The target was CutC, a PF03932 family protein from Xanthomonas campestris pv. campestris.

Target sequence: MGLEVAADSVGSALAAQDGGAIRVELCGGLDGGGLTPSFGTLAVVRERLQIPLYVLIRPRVGDFVFDAAEVEVMRRDVEQCVRLGCDGVVLGALDPQGQVDLPAMRALIEAAGTLGVTFHRAIDVSADPARVLEDAITLGCERVLTSGARASALEGVETIAALVRQAGERISIMPGAGVSAANVQALRAGTGAREFHASARGPVAAQVHAPHPYITDLGGDYQRTDVARVRSIVQLLQTA

Starting minibinder: PSEEVVETFRANLRRILRELALGGESARAKARRMLARLVRRTRAKNGITPEMEREIREVERAL

Here is the predicted structure of the unmutated complex.
Amino acid sequence: MGLEVAADSVGSALAAQDGGAIRVELCGGLDGGGLTPSFGTLAVVRERLQIPLYVLIRPRVGDFVFDAAEVEVMRRDVEQCVRLGCDGVVLGALDPQGQVDLPAMRALIEAAGTLGVTFHRAIDVSADPARVLEDAITLGCERVLTSGARASALEGVETIAALVRQAGERISIMPGAGVSAANVQALRAGTGAREFHASARGPVAAQVHAPHPYITDLGGDYQRTDVARVRSIVQLLQTA
Amino acid sequence: PSEEVVETFRANLRRILRELALGGESARAKARRMLARLVRRTRAKNGITPEMEREIREVERAL
Repeated sequence: MGLEVAADSVGSALAAQDGGAIRVELCGGLDGGGLTPSFGTLAVVRERLQIPLYVLIRPRVGDFVFDAAEVEVMRRDVEQCVRLGCDGVVLGALDPQGQVDLPAMRALIEAAGTLGVTFHRAIDVSADPARVLEDAITLGCERVLTSGARASALEGVETIAALVRQAGERISIMPGAGVSAANVQALRAGTGAREFHASARGPVAAQVHAPHPYITDLGGDYQRTDVARVRSIVQLLQTA
Repeated sequence: PSEEVVETFRANLRRILRELALGGESARAKARRMLARLVRRTRAKNGITPEMEREIREVERAL
């Protein structure tokens, strides 16, 4: 029973570890759903993190239908994770019909070599989550991250439970999207999942106090993984 | 399996052995996971030759 934390900075990754996460998913730009982290962030986190490090491979916002150039970007980012000794990658690709893009996925998993692979929330915007799950198993993914095709894992609890039953012991189904101390025990009971995914972020005040009344897109307060929030979720997973 | 598939397989085995050489139970556990993934993915794609099976068994004995 454990918590994966999505972290978009060195500080967030270390807070996740200090709070008792079993794994970090490192990314950039969590406010937009996350993108591949910069090499600098990845390198520093790899040097300092002692728990397993998984890395989001997502070259841009928007849907998960990637062209050949975008798949090549992803492939090179996966190769970098291999060279740095990361533990796994997090990725997913769909075709325009909402099925798994098998050629892209095979290329990316081949590049991943011995790294673990989580198929991410592309399943939630797919045409058929049950079929995506079977494809992820066949491709050799070890985990699927899903909100049950709903805005939050709590809203998707019935679909996640169905995916857990379908998966059996073949692959781990990990609920994500809106997971918190307030709902994690209900999600555990309702889904039967053994791993959960959260960002566990709290607000951080901007340090510059000079007024900037016309600038709304830069310089403001932001969100960062909060050790206490991570710890609360971890403790609740251990007591039930 | 093609010559390229065999060479990729062997490169991945060398990564597993480098991880194991770091020492300790953490590195050994990681190497076990790496090997399980490699075997599963290689079988799913192209199958495993008798030579590759021997190489896998040798790494397993070290784990």

All structures and outcomes here were predicted by computer, and none was tested experimentally.

## Design 1

The starting binder, the first parent sequence, received R37F, R40M and R41N in helix 2. R37 had bonded to the target's Y54 and E142, and all three arginines to its backbone. Given these replacements, the binder was predicted to bind far worse. It had no reliable placement, so the loss could not be traced to one position.

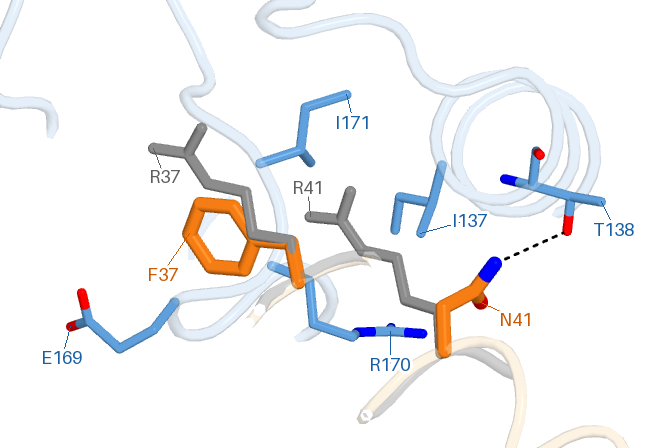
R41N and R37F with target I137, T138 and R170, showing old side chains in gray, new ones in orange and target residues in blue. The close-ups each come from a single predicted structure, whose polar contacts are dashed; some don't hold up in repeat predictions, and the text doesn't count them.

## Design 2

R41M replaced an arginine that lay against target I109 and hydrogen-bonded to the backbone of loop residues G113, L115 and G140. With methionine swapped in, the binder ended up far weaker in the prediction, with no dependable pose. Methionine's side chain cannot donate hydrogen bonds, which probably mattered here.

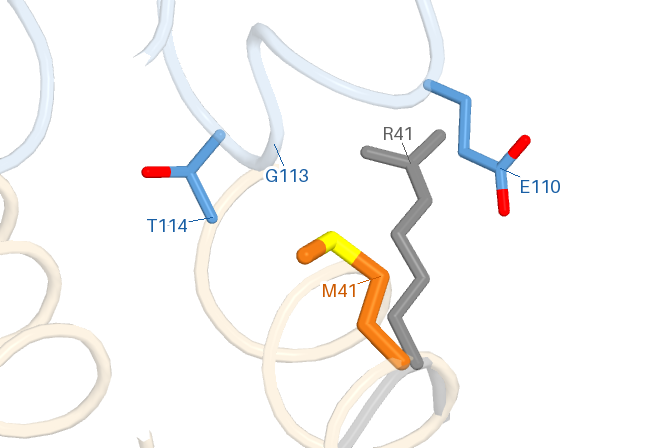
R41M with target E110, G113 and T114.

## Design 3

R40K, R41Q and K45L came together. On the target, R40 had touched I137 and G140, R41 the loop backbone, and K45 the acidic E110. These replacements yielded predicted binding about equal to that of the parent sequence, which was retained. K40 bonded to the backbone of target C141 and Q41 to that of L115, while L45 rested on the target helix at R106, I109 and E110. Gains and losses may have cancelled.

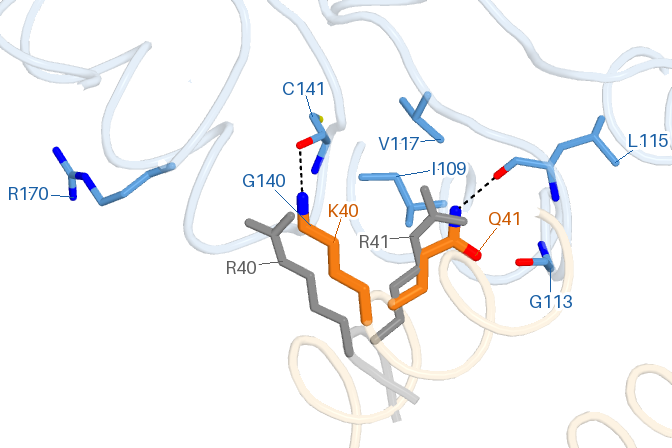
R41Q and R40K with target I109, L115, G140 and C141.

## Design 4

R37H, R40K and K45L replaced residues that had bonded to target E142, I137 and E110, respectively. Given this set, the binder was expected to bind slightly better, and it became the parent sequence. H37 lost arginine's polar bonds but stayed against target T114, L115 and G116, and binder R33 gained a salt bridge to target D87. K40 reached the target's C141 backbone, and L45 met its R106, I109 and L139. That largely nonpolar packing may have helped, though no replacement was isolated.

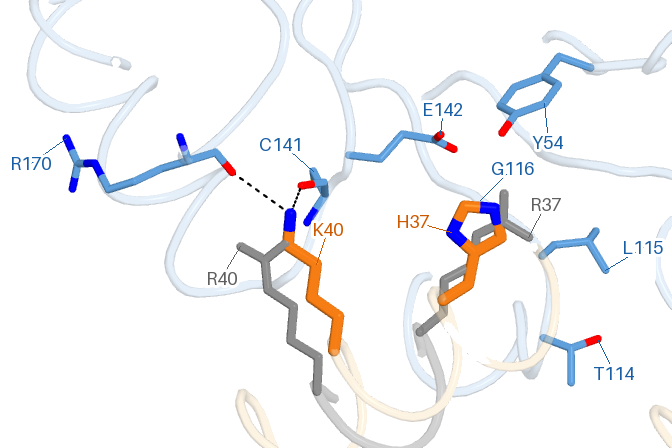
R37H and R40K with target T114, L115, G116 and C141.

## Design 5

Next came K30V, H37I and L38Y. On the target, K30 had bonded to the G85 backbone, H37 had covered T114 through G116, and L38 had grazed G113 and T114. After the swap, modelled binding ended up far weaker. I37 and Y38 still touched the target, but V30 made no lasting contact and binder K40 lost its hold on G140 and C141. The missing backbone bonds were a plausible cost.

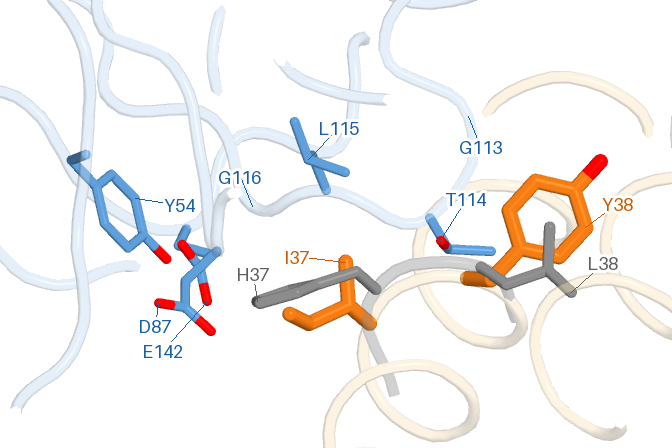
H37I and L38Y with target G113, T114, G116 and E142.

## Design 6

R15V, R41D and L45K spanned both binder helices. R15, in helix 1, had leaned on target V82, R41 had bonded to the target backbone, and L45 had packed beside target I109. The replacements yielded a far looser predicted binder with no settled position. Aspartate probably suited the backbone carbonyl oxygens poorly, although the other changes could have contributed.

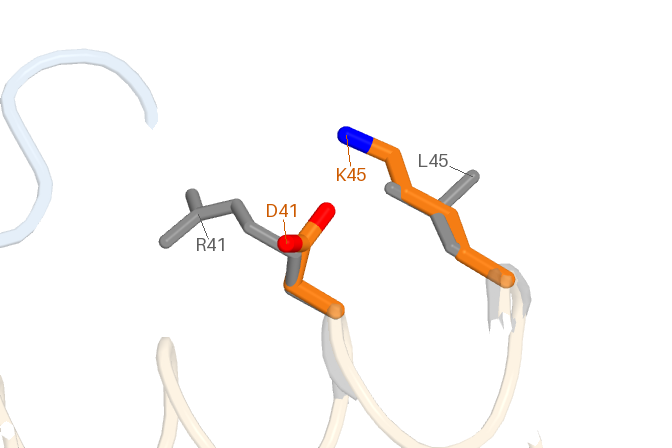
R41D and L45K on the binder.

## Design 7

K30H, R33V and M34Q replaced the binder's partners for target G85, D87 and T114, respectively. Given these, the binder was computed to bind far worse. No trustworthy pose emerged, but valine could not have kept R33's salt bridge, one possible cause.

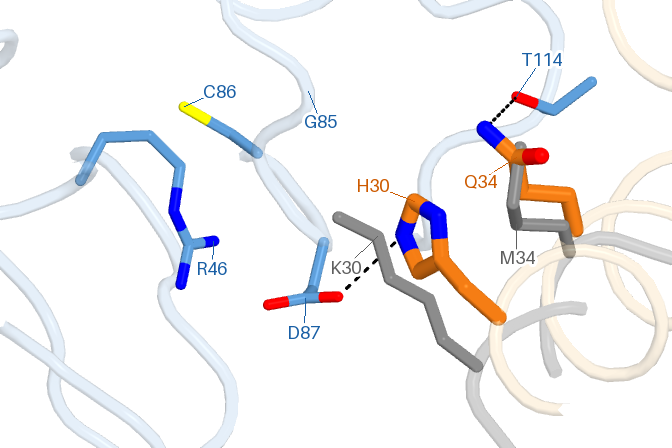
K30H and M34Q with target G85, D87 and T114.

## Design 8

I16D and M34T changed two residues resting on target T114, while R41I changed the arginine bonded to the nearby backbone. With these swapped in, the binder ended up far weaker by prediction. Its placement was uncertain, perhaps because nonpolar packing and hydrogen-bond donors were removed together.

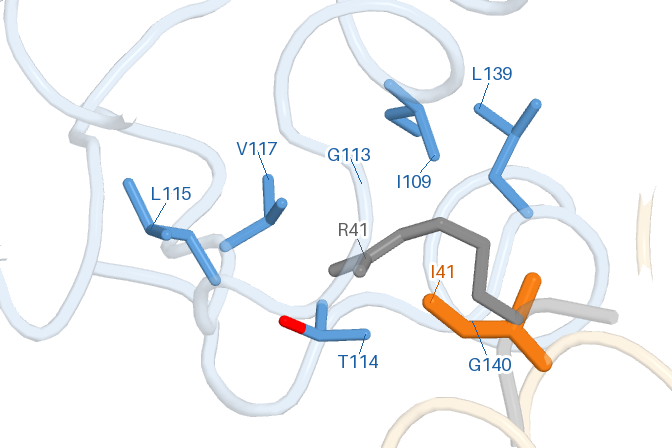
R41I with target I109, G113 and L115.

## Design 9

R41K altered only the arginine bonded to the backbone of target I109, G113 and L115. Applied to the parent sequence, it yielded far looser modelled binding and no convincing pose. Positive charge was apparently insufficient, and lysine's single amino group may have been unable to bridge several backbone oxygens here.

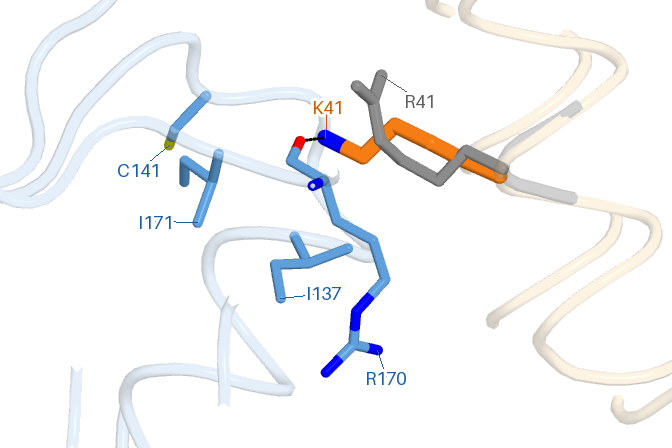
R41K with target I137, C141, R170 and I171.

## Design 10

R15W, M34R and K40T replaced side chains lying against target V82, T114 and G140, respectively. Given this trio, the binder was expected to bind far worse. It could not be placed reliably, so contacts offered no explanation.

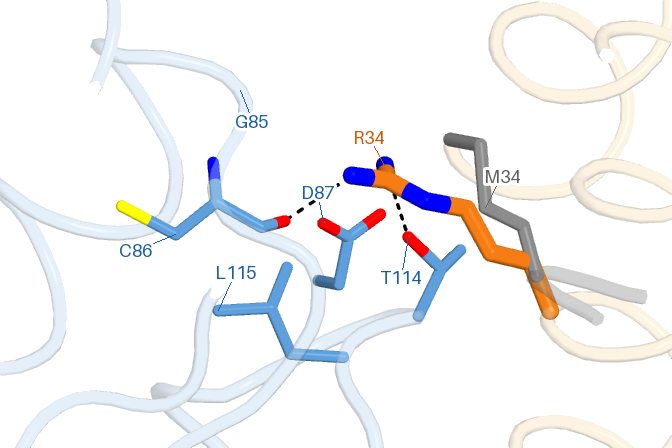
M34R with target D87, T114 and L115.

## Design 11

H37N, R41Q and N46H were combined. On the target, H37 had covered T114 through G116, R41 had bonded to the backbone, and N46 had only brushed E110. After this swap, the binder ended up far stronger in the prediction and became the parent sequence.

N37 hydrogen-bonded to the backbone of target T114, Q41 to that of G113 and L115, and H46 to E110. Binder L38 and A44 also settled against target T114 and L139. The compact amides may have let the helix sit more snugly, but Q41 had also appeared in design 3 without a net gain, so the credit belonged to the combination.

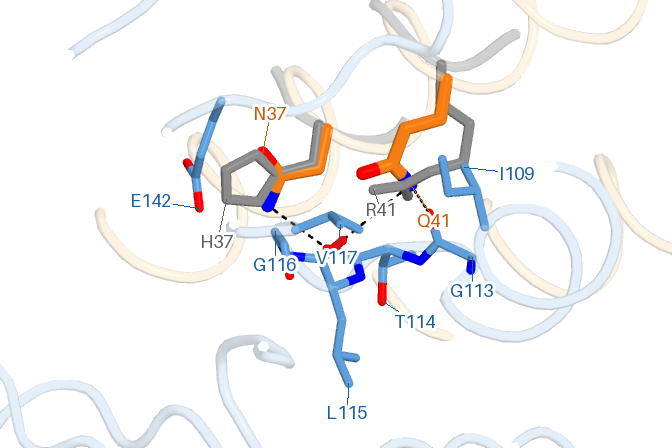
R41Q and H37N with target I109, G113, T114 and L115.

## Design 12

S26R changed a helix 2 serine with no persistent target contact. It yielded predicted binding equivalent to that of the parent sequence and was not kept. R26 bonded to target Q50, but L38 lost target T114 and Q41 its bond to G113, possibly offsetting the gain.

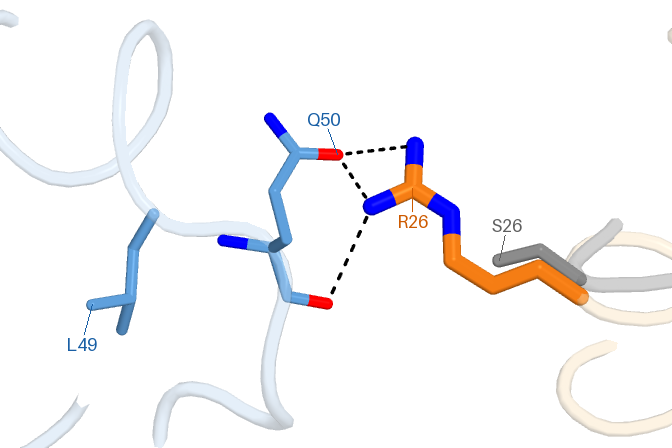
S26R with target L49 and Q50.

## Design 13

L45K replaced the leucine lying across target R106, I109 and E110. Given lysine, the binder was predicted to bind far worse, and its pose became uncertain. Leucine's nonpolar packing probably mattered in this sequence, although the starting binder had accommodated lysine with a salt bridge to E110.

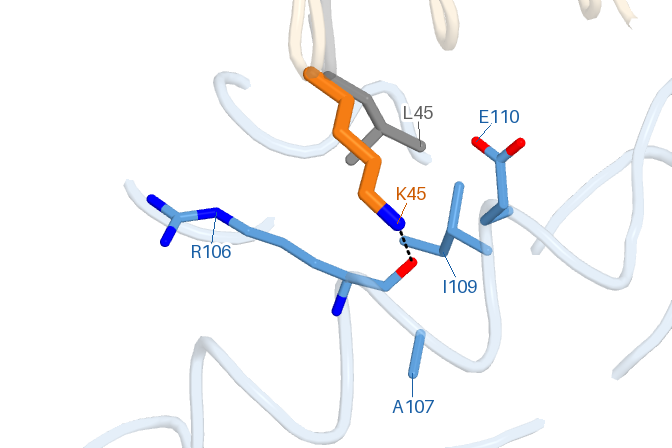
L45K with target R106, I109 and E110.

## Design 14

K40R changed a lysine that now only rested on target G140. With arginine swapped in, the binder ended up stronger in the model and became the parent sequence. R40 added a hydrogen bond to the G140 backbone and packing against target E142, probably through its longer reach and broader tip.

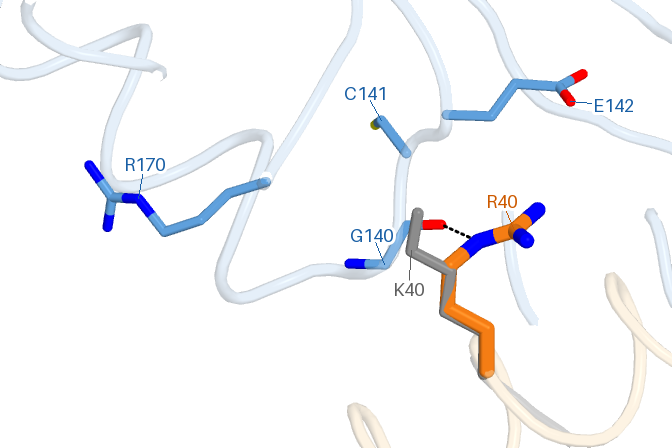
K40R with target G140, C141 and E142.

## Design 15

N37R, R40I and Q41R replaced three residues bonded to the target backbone at G113, T114, L115 and G140. Together they yielded a far looser predicted binder. Both arginines made extensive bonds, but I40 only skimmed G140, and binder R33, L38 and A44 lost contacts. Losing R40, a poorer helix fit, or both may have outweighed those bonds.

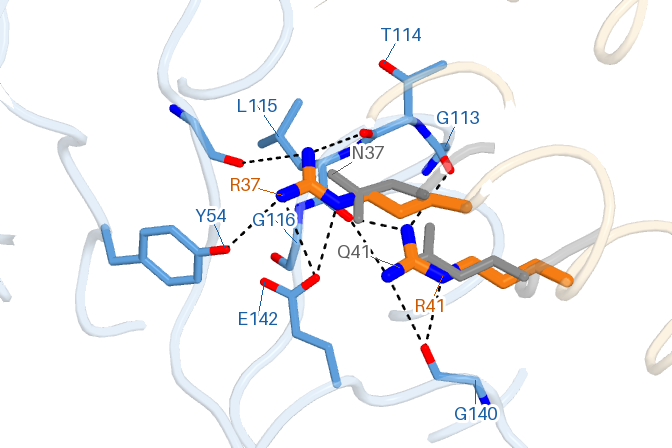
N37R and Q41R with target Y54, D87, G140 and E142.

## What the predictions favored

Design 14 was best overall, with far better predicted binding than the start. It carried R37N, R41Q, K45L and N46H, with position 40 back at arginine.

Final sequence: PSEEVVETFRANLRRILRELALGGESARAKARRMLANLVRQTRALHGITPEMEREIREVERAL

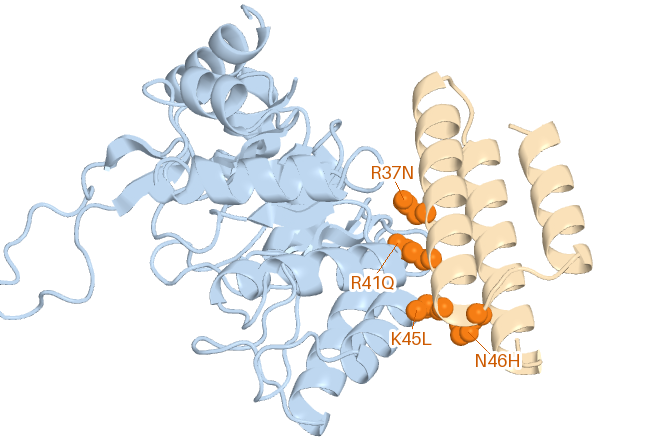
The final complex, with the target pale blue, the binder pale orange and side chains that differ from the start as orange spheres.

The predictions favored a binder whose second helix offered hydrogen bonds to the backbone of the target's loops, through asparagine at 37, arginine at 40 and glutamine at 41. Against the neighboring target helix, they favored leucine at 45 and histidine at 46. Single replacements supported R40 and L45, whereas N37, Q41 and H46 were supported as a group. Binder K30 and R33 paired with target D87, while the nonpolar I16, M34 and L38 surrounded target T114, though none was tested alone.

The predictions disfavored methionine or lysine at 41, lysine in place of L45, and combinations that stripped away the basic or nonpolar supporting residues. Extra bonds brought no predicted gain in designs that gave up the snug contacts around target T114.